# Swapping side chains on a nanobody against a bacterial dehydratase

The target is a putative bacterial pterin-4-alpha-carbinolamine dehydratase, or possibly one domain of it. The binding site spans a strand, its neighbouring loops and parts of the surrounding helices, including the one at the end of the chain.

Target sequence: MQKLNLTQIKKDLNDLPGWDFTNESIHKDLSFDSYLDGIAFVSQLAIKAEEHNHHPDLTVGWCKVGVTFTTHDAGGVTANDIIMAKEVEQILNE

Starting nanobody: QVQLVESGGGLAQAGGSLRLSCAASGRTRAKLNMAWFRQPPGKEREFVAAGDWSEGSTYYADSVKGRFTISRDNAKNTVYLQMNSLKPEDTAVYYCAAVNGTWSSSENQYQYWGQGTQVTVSS

Modelled complex:
């Protein structure tokens, strides 16, 4: 996967509300009613990450989860990162 | 999956008050941050107010600070906009918006939108 330029990233993020582009990565912060709801979300995302062989960096705090995607081999955001952000949105709407 | 329905719009005199409500139905796995936007006649839609659910903070456009108050009733899954000291310039269609992510003053960061409610302030 090739690194996307800024114009393409902005275009893709128009369909991904709540995702920011910074530091060659895309990121979304989420809050939950309970700590365990956040852990359940992470577990479901982990399954999708294994299926796609493309994994997020995660922060897990008190009722909060931060999700970051980047493609290290490309030095930035690729279409795989955008695909995974879409998987996050599907999990959130399930 | 989430539907937003605004209510409480109508006609007010300058200096008067109105209270808008936005009821959210449906669910997402993460909490929603909610905001109010407005579209004055013939102008672009603009940010009014937002609540940051996770931090308990509120944010306001400069033009409404001190006059408008956003609040939330978690039990009813409803957000409110108390509009005091109304001015003719506040005339607009008011929209409720929501996102399962951090708040923003940019409308393109919001995933769910209501139909809008008209507020008209006469001089």
């Amino acid at each position: 996967m090739q690194k996307l330029n800024l114009t393409q990233i902005k275009k893709d993020l128009n369909d991904l509300p709540g995702w920011d582009f910074t530091n060659e990565s895309i990121h979304k912060d989420l809050s939950f009613d309970s700590y365990l709801d956040g852990i359940a979300f992470v577990s479901q995302l982990a399954i999708k990450a294994e299926e796609h062989n493309h994994h997020p960096d995660l922060t897990v705090g008190w009722c909060k989860v931060g999700v970051t995607f980047t493609t290290h081999d490309a030095g930035g955001v690729t279409a795989n990162d955008i695909i995974m952000a879409k998987e996050v949105e599907q999990i959130l709407n399930e | 999956q989430v539907q937003l329905v605004e209510s409480g719009g109508g006609l007010a005199q300058a200096g008067g008050s109105l209270r808008l409500s936005c009821a959210a139905s449906g669910r997402t796995r993460a909490k929603l941050n909610m905001a109010w936007f407005r579209q004055p006649p013939g102008k672009e839609r603009e940010f009014v107010a937002a609540g940051d659910w996770s931090e308990g903070s509120t944010y306001y456009a400069d033009s409404v600070k001190g006059r408008f108050t956003i609040s939330r009733d978690n039990a009813k899954n409803t957000v409110y906009l108390q509009m005091n000291s109304l001015k003719p310039e506040d005339t607009a269609v008011y929209y409720c918006a929501a996102v399962n992510g951090t708040w923003s003053s940019s409308e393109n960061q919001y995933q769910y939108w209501g139909q809008g409610t008209q507020v008209t302030v006469s001089s």

Residues are numbered sequentially along each chain, without an antibody numbering scheme. Nothing here is measured in a lab: every structure and outcome is a computational prediction.

Each trial swaps residues in the nanobody's binding loops (CDR1, CDR2 and CDR3) and is compared with the current lead, the best design so far. Swaps carry forward only when they produce a new lead.

## Trial 1: Arg27 to Trp, Thr28 to Ser, Tyr112 to Pro

Would this variant bind more weakly than the starting design, or more strongly?

Result: More weakly, the prediction says. In CDR1, Arg27 has no steady contact and Thr28 only grazes target Leu92 and Asn93. In CDR3, Tyr112 hydrogen-bonds to target Asn93, which proline's side chain cannot do. The variant has no reliable modelled position, and no single swap can be blamed.

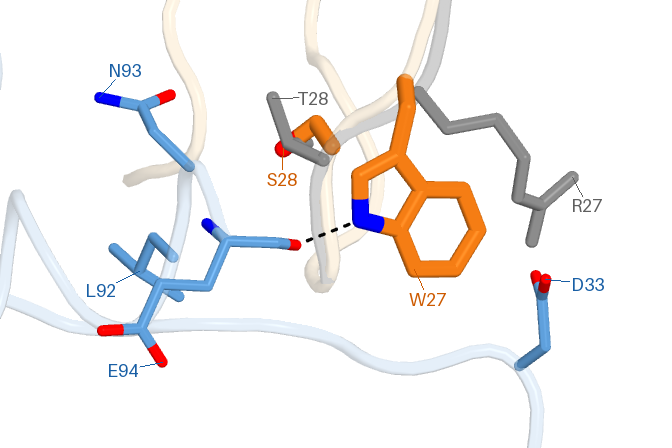
Arg27 to Trp and Thr28 to Ser near target Leu92 and Asn93, with old side chains gray, new ones orange and target residues blue. These views use one predicted model apiece and draw its polar contacts as dashes; some don't hold up in repeat predictions, and the text doesn't count them.

## Trial 2: Asn100 to Lys

If this variant were built, would it beat the current lead?

Result: Probably not; it is predicted to fall far short. Asn100 in CDR3 hydrogen-bonds to target Lys28 through both backbone and side chain. With lysine, the binding geometry becomes uncertain. Losing the asparagine's side-chain bond may matter in this design.

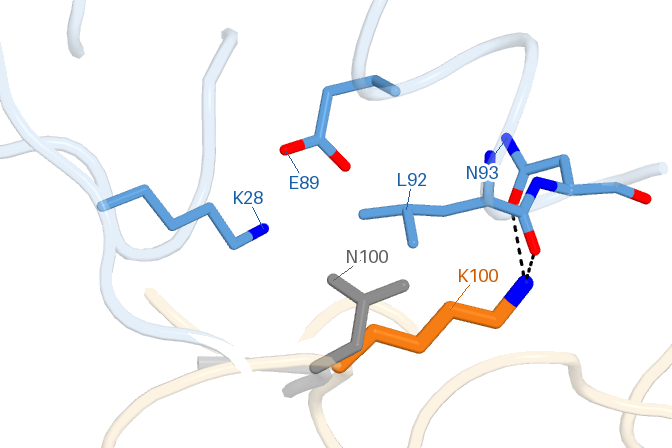
Asn100 to Lys near target Lys28, Glu89, Leu92 and Asn93.

## Trial 3: Val99 to Ile, Gly101 to Leu, Asn108 to Gly

What happens to binding with these CDR3 swaps?

Result: Predicted binding drops sharply. Val99 rests against target Pro17, Gly101 skims target Lys28 and Asp29, and Asn108 brushes target Asn14. No dependable complex emerges afterwards. Leucine may crowd a space that suits glycine, though the swaps are not separated.

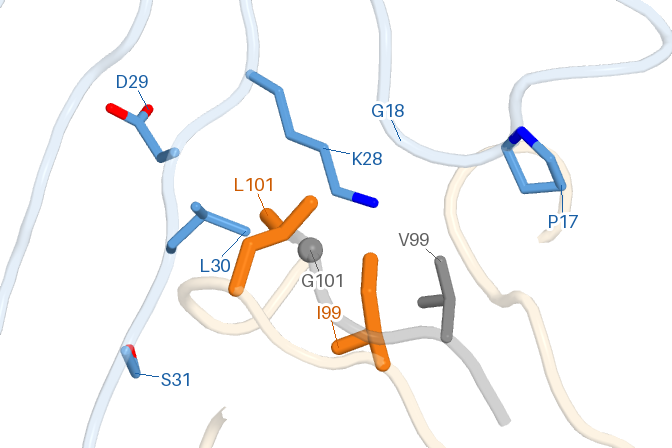
Gly101 to Leu and Val99 to Ile near target Pro17, Lys28 and Asp29.

## Trial 4: Ala30 to Val

Does this swap help or hurt?

Result: It hurts predicted binding badly. Ala30 in CDR1 nestles against target Leu30 and Phe32. Valine is also hydrophobic, yet the variant cannot be placed with confidence. The likely reading is that this spot has too little room for a branched side chain.

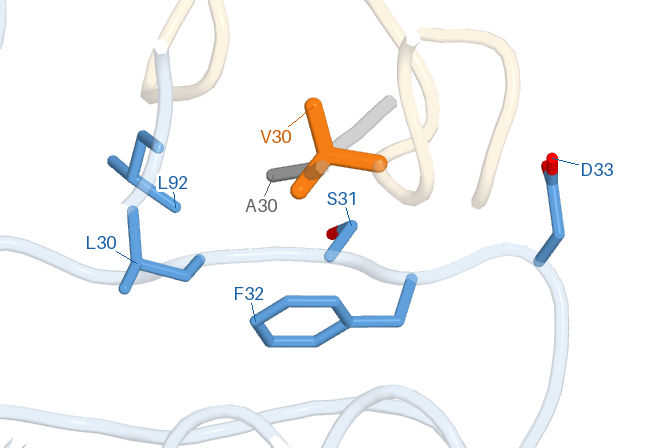
Ala30 to Val near target Leu30 and Phe32.

## Trial 5: Asn100 to Arg

Would arginine leave the nanobody binding any differently?

Result: No, predicted binding is essentially unchanged. Arg100 keeps the backbone hydrogen bond to target Lys28, forms a salt bridge with target Glu89, lies against target Leu92 and hydrogen-bonds to target Asn93. Binder Arg29 also gains packing with target Glu94.

However, the asparagine's side-chain bond is gone, and a positive charge now sits near target Lys28. Gains and costs may cancel, and the starting design remains the lead.

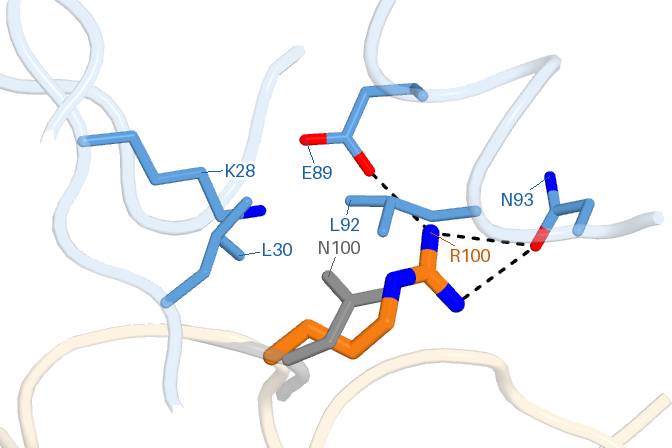
Asn100 to Arg near target Lys28, Glu89, Leu92 and Asn93.

## Trial 6: Ser54 to Thr, Asn100 to Lys, Thr102 to Gly

Would the nanobody bind better or worse after these swaps?

Result: Far better, by prediction, and this becomes the current lead. In CDR2, Ser54 only grazes the target, whereas Thr54 sits against target Asp29 and Lys64, hydrogen-bonds to target Ser31 and uses its backbone to bond with target Lys64.

Lys100 keeps the backbone bond to target Lys28 and reaches target Asn93 and the backbone of target Leu92. Gly102 pairs backbone to backbone with target Asp29, which Thr102 hardly meets.

Elsewhere, binder Gln109 gains a bond to the backbone of target Leu13. Binder Arg29 loses its backbone pairing with target Leu92, and binder Tyr112 lets go of target Asn93. Binder Asp52 and Glu55 now lie near the like-charged target Asp29.

Since Lys100 fares badly alone, its value seems to depend on one or both companion swaps.

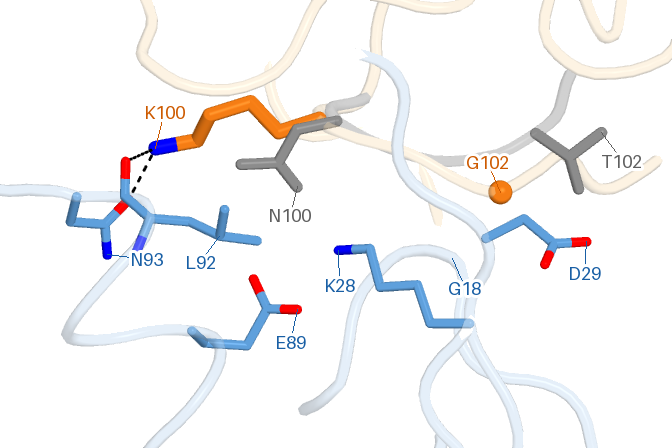
Asn100 to Lys and Thr102 to Gly near target Lys28, Asp29, Leu92 and Asn93.

## Trial 7: Val99 to Glu, Lys100 to Asp, Asn108 to Ser

Would this variant bind more weakly or more strongly?

Result: Much more weakly, according to the model, which finds no convincing arrangement. Glutamate replaces the hydrophobic partner of target Pro17, and aspartate is probably too short to reach target Leu92 and Asn93. Either could matter, as could altering Asn108's faint contact with target Asn14.

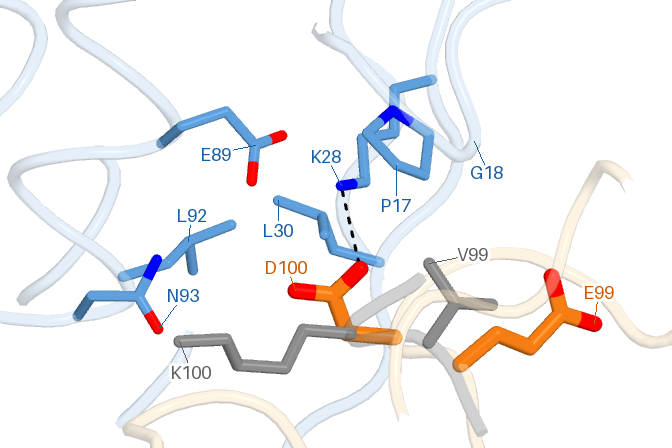
Lys100 to Asp and Val99 to Glu near target Pro17, Lys28, Leu92 and Asn93.

## Trial 8: Lys100 to Asn

Would restoring asparagine beat the current lead?

Result: Probably not; its predicted binding falls short. Asn100 retains the backbone bond to target Lys28 but loses the bonds to target Leu92 and Asn93. Binder Asp52 no longer sits near target Asp29, which evidently does not compensate. This isolates Lys100 as a contributor alongside Thr54 and Gly102, plausibly through its longer reach.

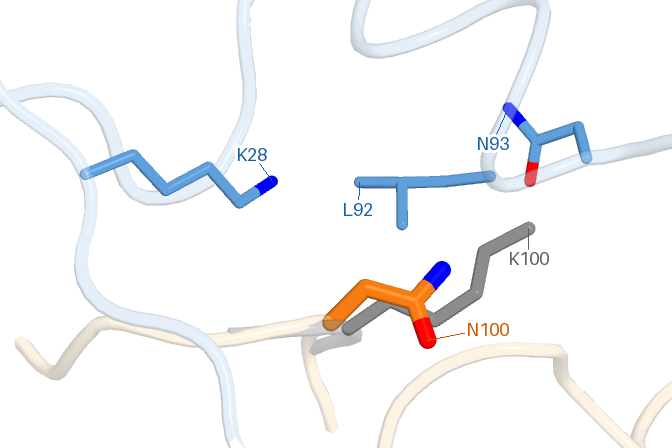
Lys100 to Asn near target Lys28, Leu92 and Asn93.

## Trial 9: Ala30 to Asp, Gln109 to Lys

What does this pair do to binding?

Result: Computed binding decreases steeply, and the complex is left unresolved. Aspartate brings charge to the hydrophobic spot by target Leu30 and Phe32. In CDR3, lysine replaces a glutamine that bonds to the backbone of target Leu13 and Gly18. Either swap could be responsible.

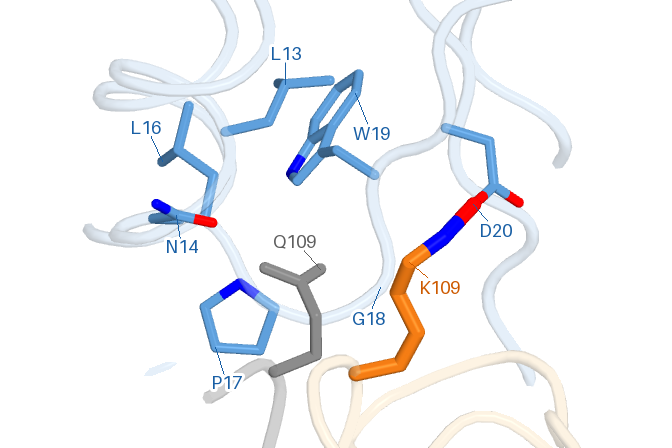
Gln109 to Lys near target Leu13, Asn14 and Gly18.

## Trial 10: Gly102 to Gln

Does glutamine help or hurt here?

Result: It hurts a great deal in the prediction. Gly102 pairs with the backbone of target Asp29, while the glutamine variant has no trustworthy placement. Glycine's small size and flexibility may let the loop approach the strand in a way larger residues cannot.

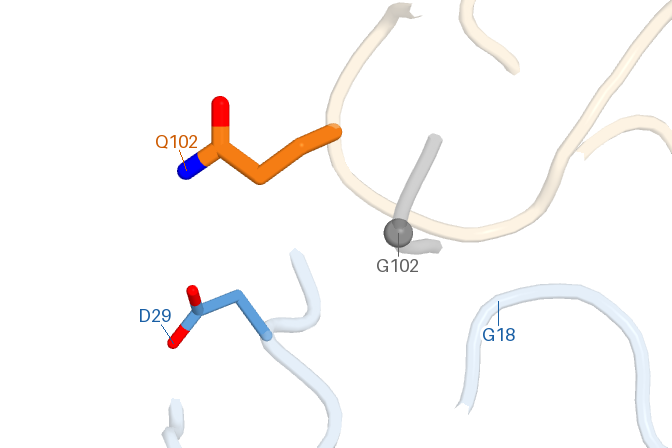
Gly102 to Gln near target Gly18 and Asp29.

## Trial 11: Lys100 to Trp, Gly101 to His

Would these swaps change how the nanobody binds?

Result: Yes, it is expected to bind far more weakly. Tryptophan removes the amino group that bonds to target Leu92 and Asn93. Histidine adds a ring where glycine skims target Pro17, Gly18 and Lys28 through Leu30. Crowding is plausible, but the modelled complex is too uncertain to show it.

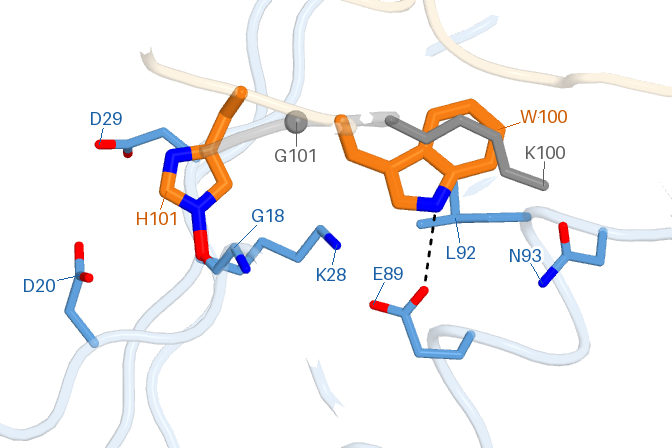
Gly101 to His and Lys100 to Trp near target Gly18, Lys28, Leu92 and Asn93.

## Trial 12: Glu55 to Lys

Would binding be better or worse with lysine?

Result: Better, as modelled, making this the current lead. Glu55 in CDR2 holds a negative charge near target Asp29. Lys55 instead lies against that aspartate and forms a salt bridge with it. Turning repulsion into attraction probably explains the gain, which comes even though binder Ala30 loses contact with target Phe32.

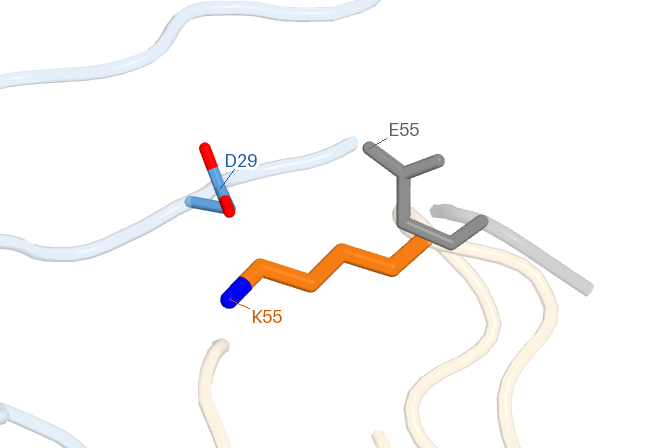
Glu55 to Lys beside target Asp29.

## Trial 13: Thr54 to Val, Gly101 to Asp

Would this variant bind more weakly than the current lead, or more strongly?

Result: Far more weakly, in the calculation, with no settled binding geometry. Valine mimics threonine's shape but lacks the hydroxyl that bonds to target Ser31. Asp101 adds bulk and negative charge near target Asp29. Both are plausible liabilities, and this trial cannot tell them apart.

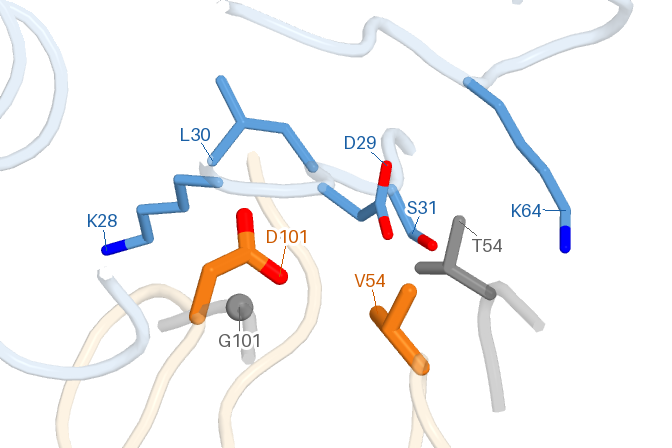
Thr54 to Val and Gly101 to Asp near target Asp29, Ser31 and Lys64.

## Trial 14: Thr54 to Asp

If built, would this variant outdo the current lead?

Result: Probably not; it is predicted to bind more weakly. Asp54 hydrogen-bonds to the side chain and backbone of target Ser31 and rests against target Asp29 and Leu30, but threonine's contacts with target Lys64 disappear. That loss, perhaps with the added negative charge near target Asp29, may outweigh the new contacts.

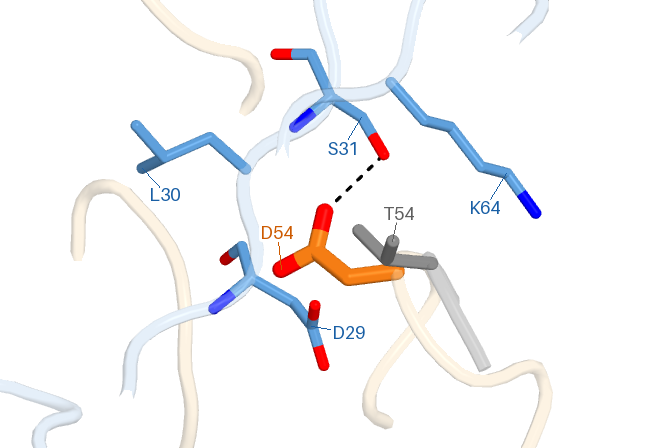
Thr54 to Asp near target Asp29, Leu30, Ser31 and Lys64.

## Trial 15: Thr54 to Lys, Lys100 to Asn

What happens to binding when these are combined?

Result: Predicted binding falls a long way, and no credible complex forms in the model. Asn100 already costs contacts with target Leu92 and Asn93 in trial 8. Lys54 may compound that by replacing a compact partner for target Ser31 with a long positive chain near target Lys64.

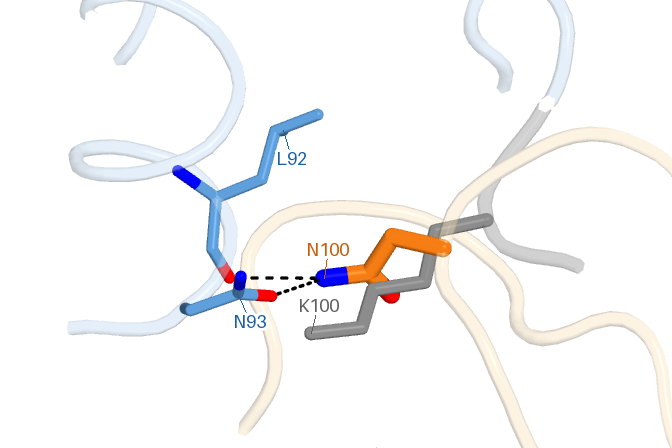
Lys100 to Asn near target Leu92 and Asn93.

## Trial 16: Met34 to Asn, Glu107 to Pro

Do these swaps help or hurt?

Result: They help predicted binding, and the variant becomes the current lead. Neither position 34 in CDR1 nor 107 in CDR3 touches the target steadily, before or after. Binder Asp52 is no longer close to target Asp29, but binder Gly102 loses its backbone bond to that residue.

The contacts do not clearly explain the gain. Altered loop shape is possible, and neither swap can take the credit alone.

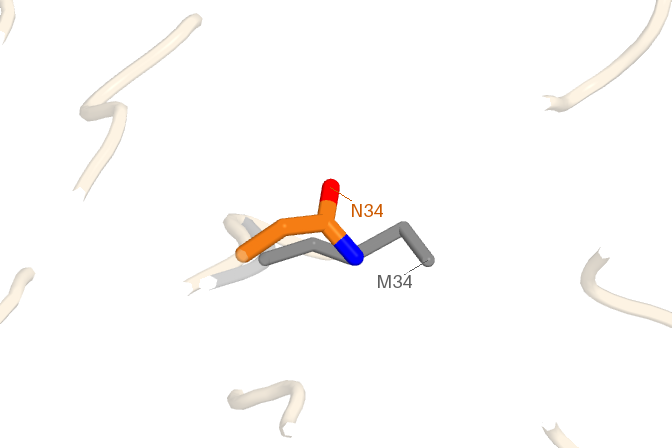
Met34 to Asn, with no target residue close enough to be drawn.

## Trial 17: Lys55 to His, Lys100 to Gln, Gly101 to Lys

Would this variant bind any differently from the current lead?

Result: Yes, much more weakly by prediction, and its position on the target is unclear. Mostly neutral histidine is a poor salt-bridge partner for target Asp29. Glutamine shortens the reach toward target Leu92 and Asn93, and Lys101 adds bulk and positive charge near target Lys28. Any of these could contribute.

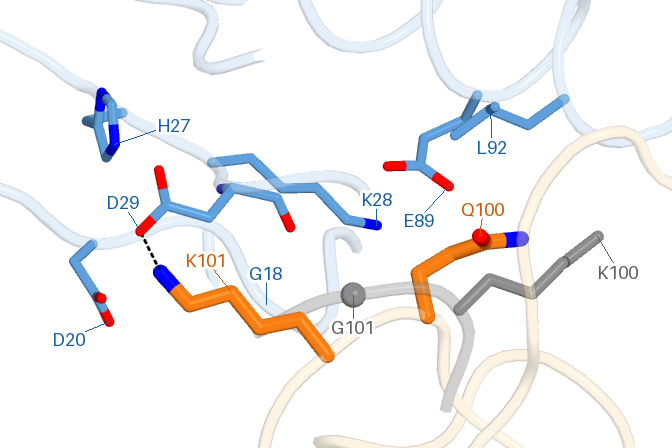
Lys100 to Gln and Gly101 to Lys near target Lys28, Asp29 and Leu92.

## The best design

The lead from trial 16 is best overall, with a confidently modelled interface and far better predicted binding than the start. It carries Met34 to Asn, Ser54 to Thr, Glu55 to Lys, Asn100 to Lys, Thr102 to Gly and Glu107 to Pro.

Final sequence: QVQLVESGGGLAQAGGSLRLSCAASGRTRAKLNNAWFRQPPGKEREFVAAGDWTKGSTYYADSVKGRFTISRDNAKNTVYLQMNSLKPEDTAVYYCAAVKGGWSSSPNQYQYWGQGTQVTVSS

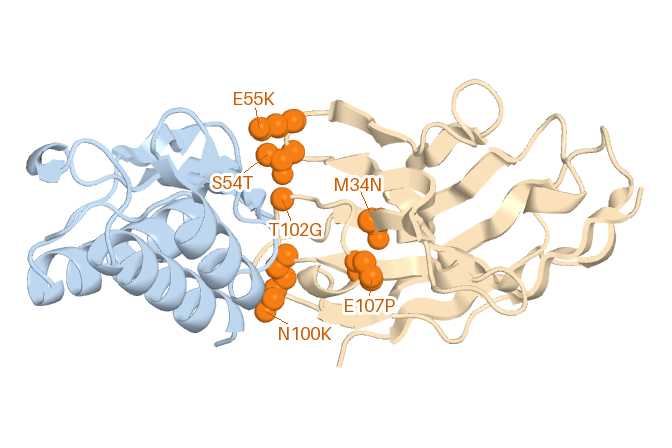
The final complex, with the target pale blue, the binder pale orange and side chains that differ from the start as orange spheres.

## What this target wants from a binder

Along the target's strand, the predictions favor compact, hydroxyl-bearing Thr54 against target Ser31 and Lys64, and positive Lys55 opposite target Asp29. They favor long Lys100 linking target Lys28 to Leu92 and Asn93, provided Thr54 and Gly102 accompany it; those companions are not separated. Asn34 and Pro107 are favored as a pair, for unclear reasons.

Unchanged binder residues complete the modelled interface. Arg29 bonds to target Gln44 and Ile91 and forms a salt bridge with target Glu94. Lys31 lies along target Ser31 and Phe32, Val99 and Gln111 rest on target Pro17, and Gln109 bonds to the backbone of target Leu13, Asn14 and Gly18.

The predictions argue against negative side chains at binder positions 54 and 55, and against enlarging Ala30 or Gly102. Gly101 also looks best left small, although it is only ever swapped together with other residues.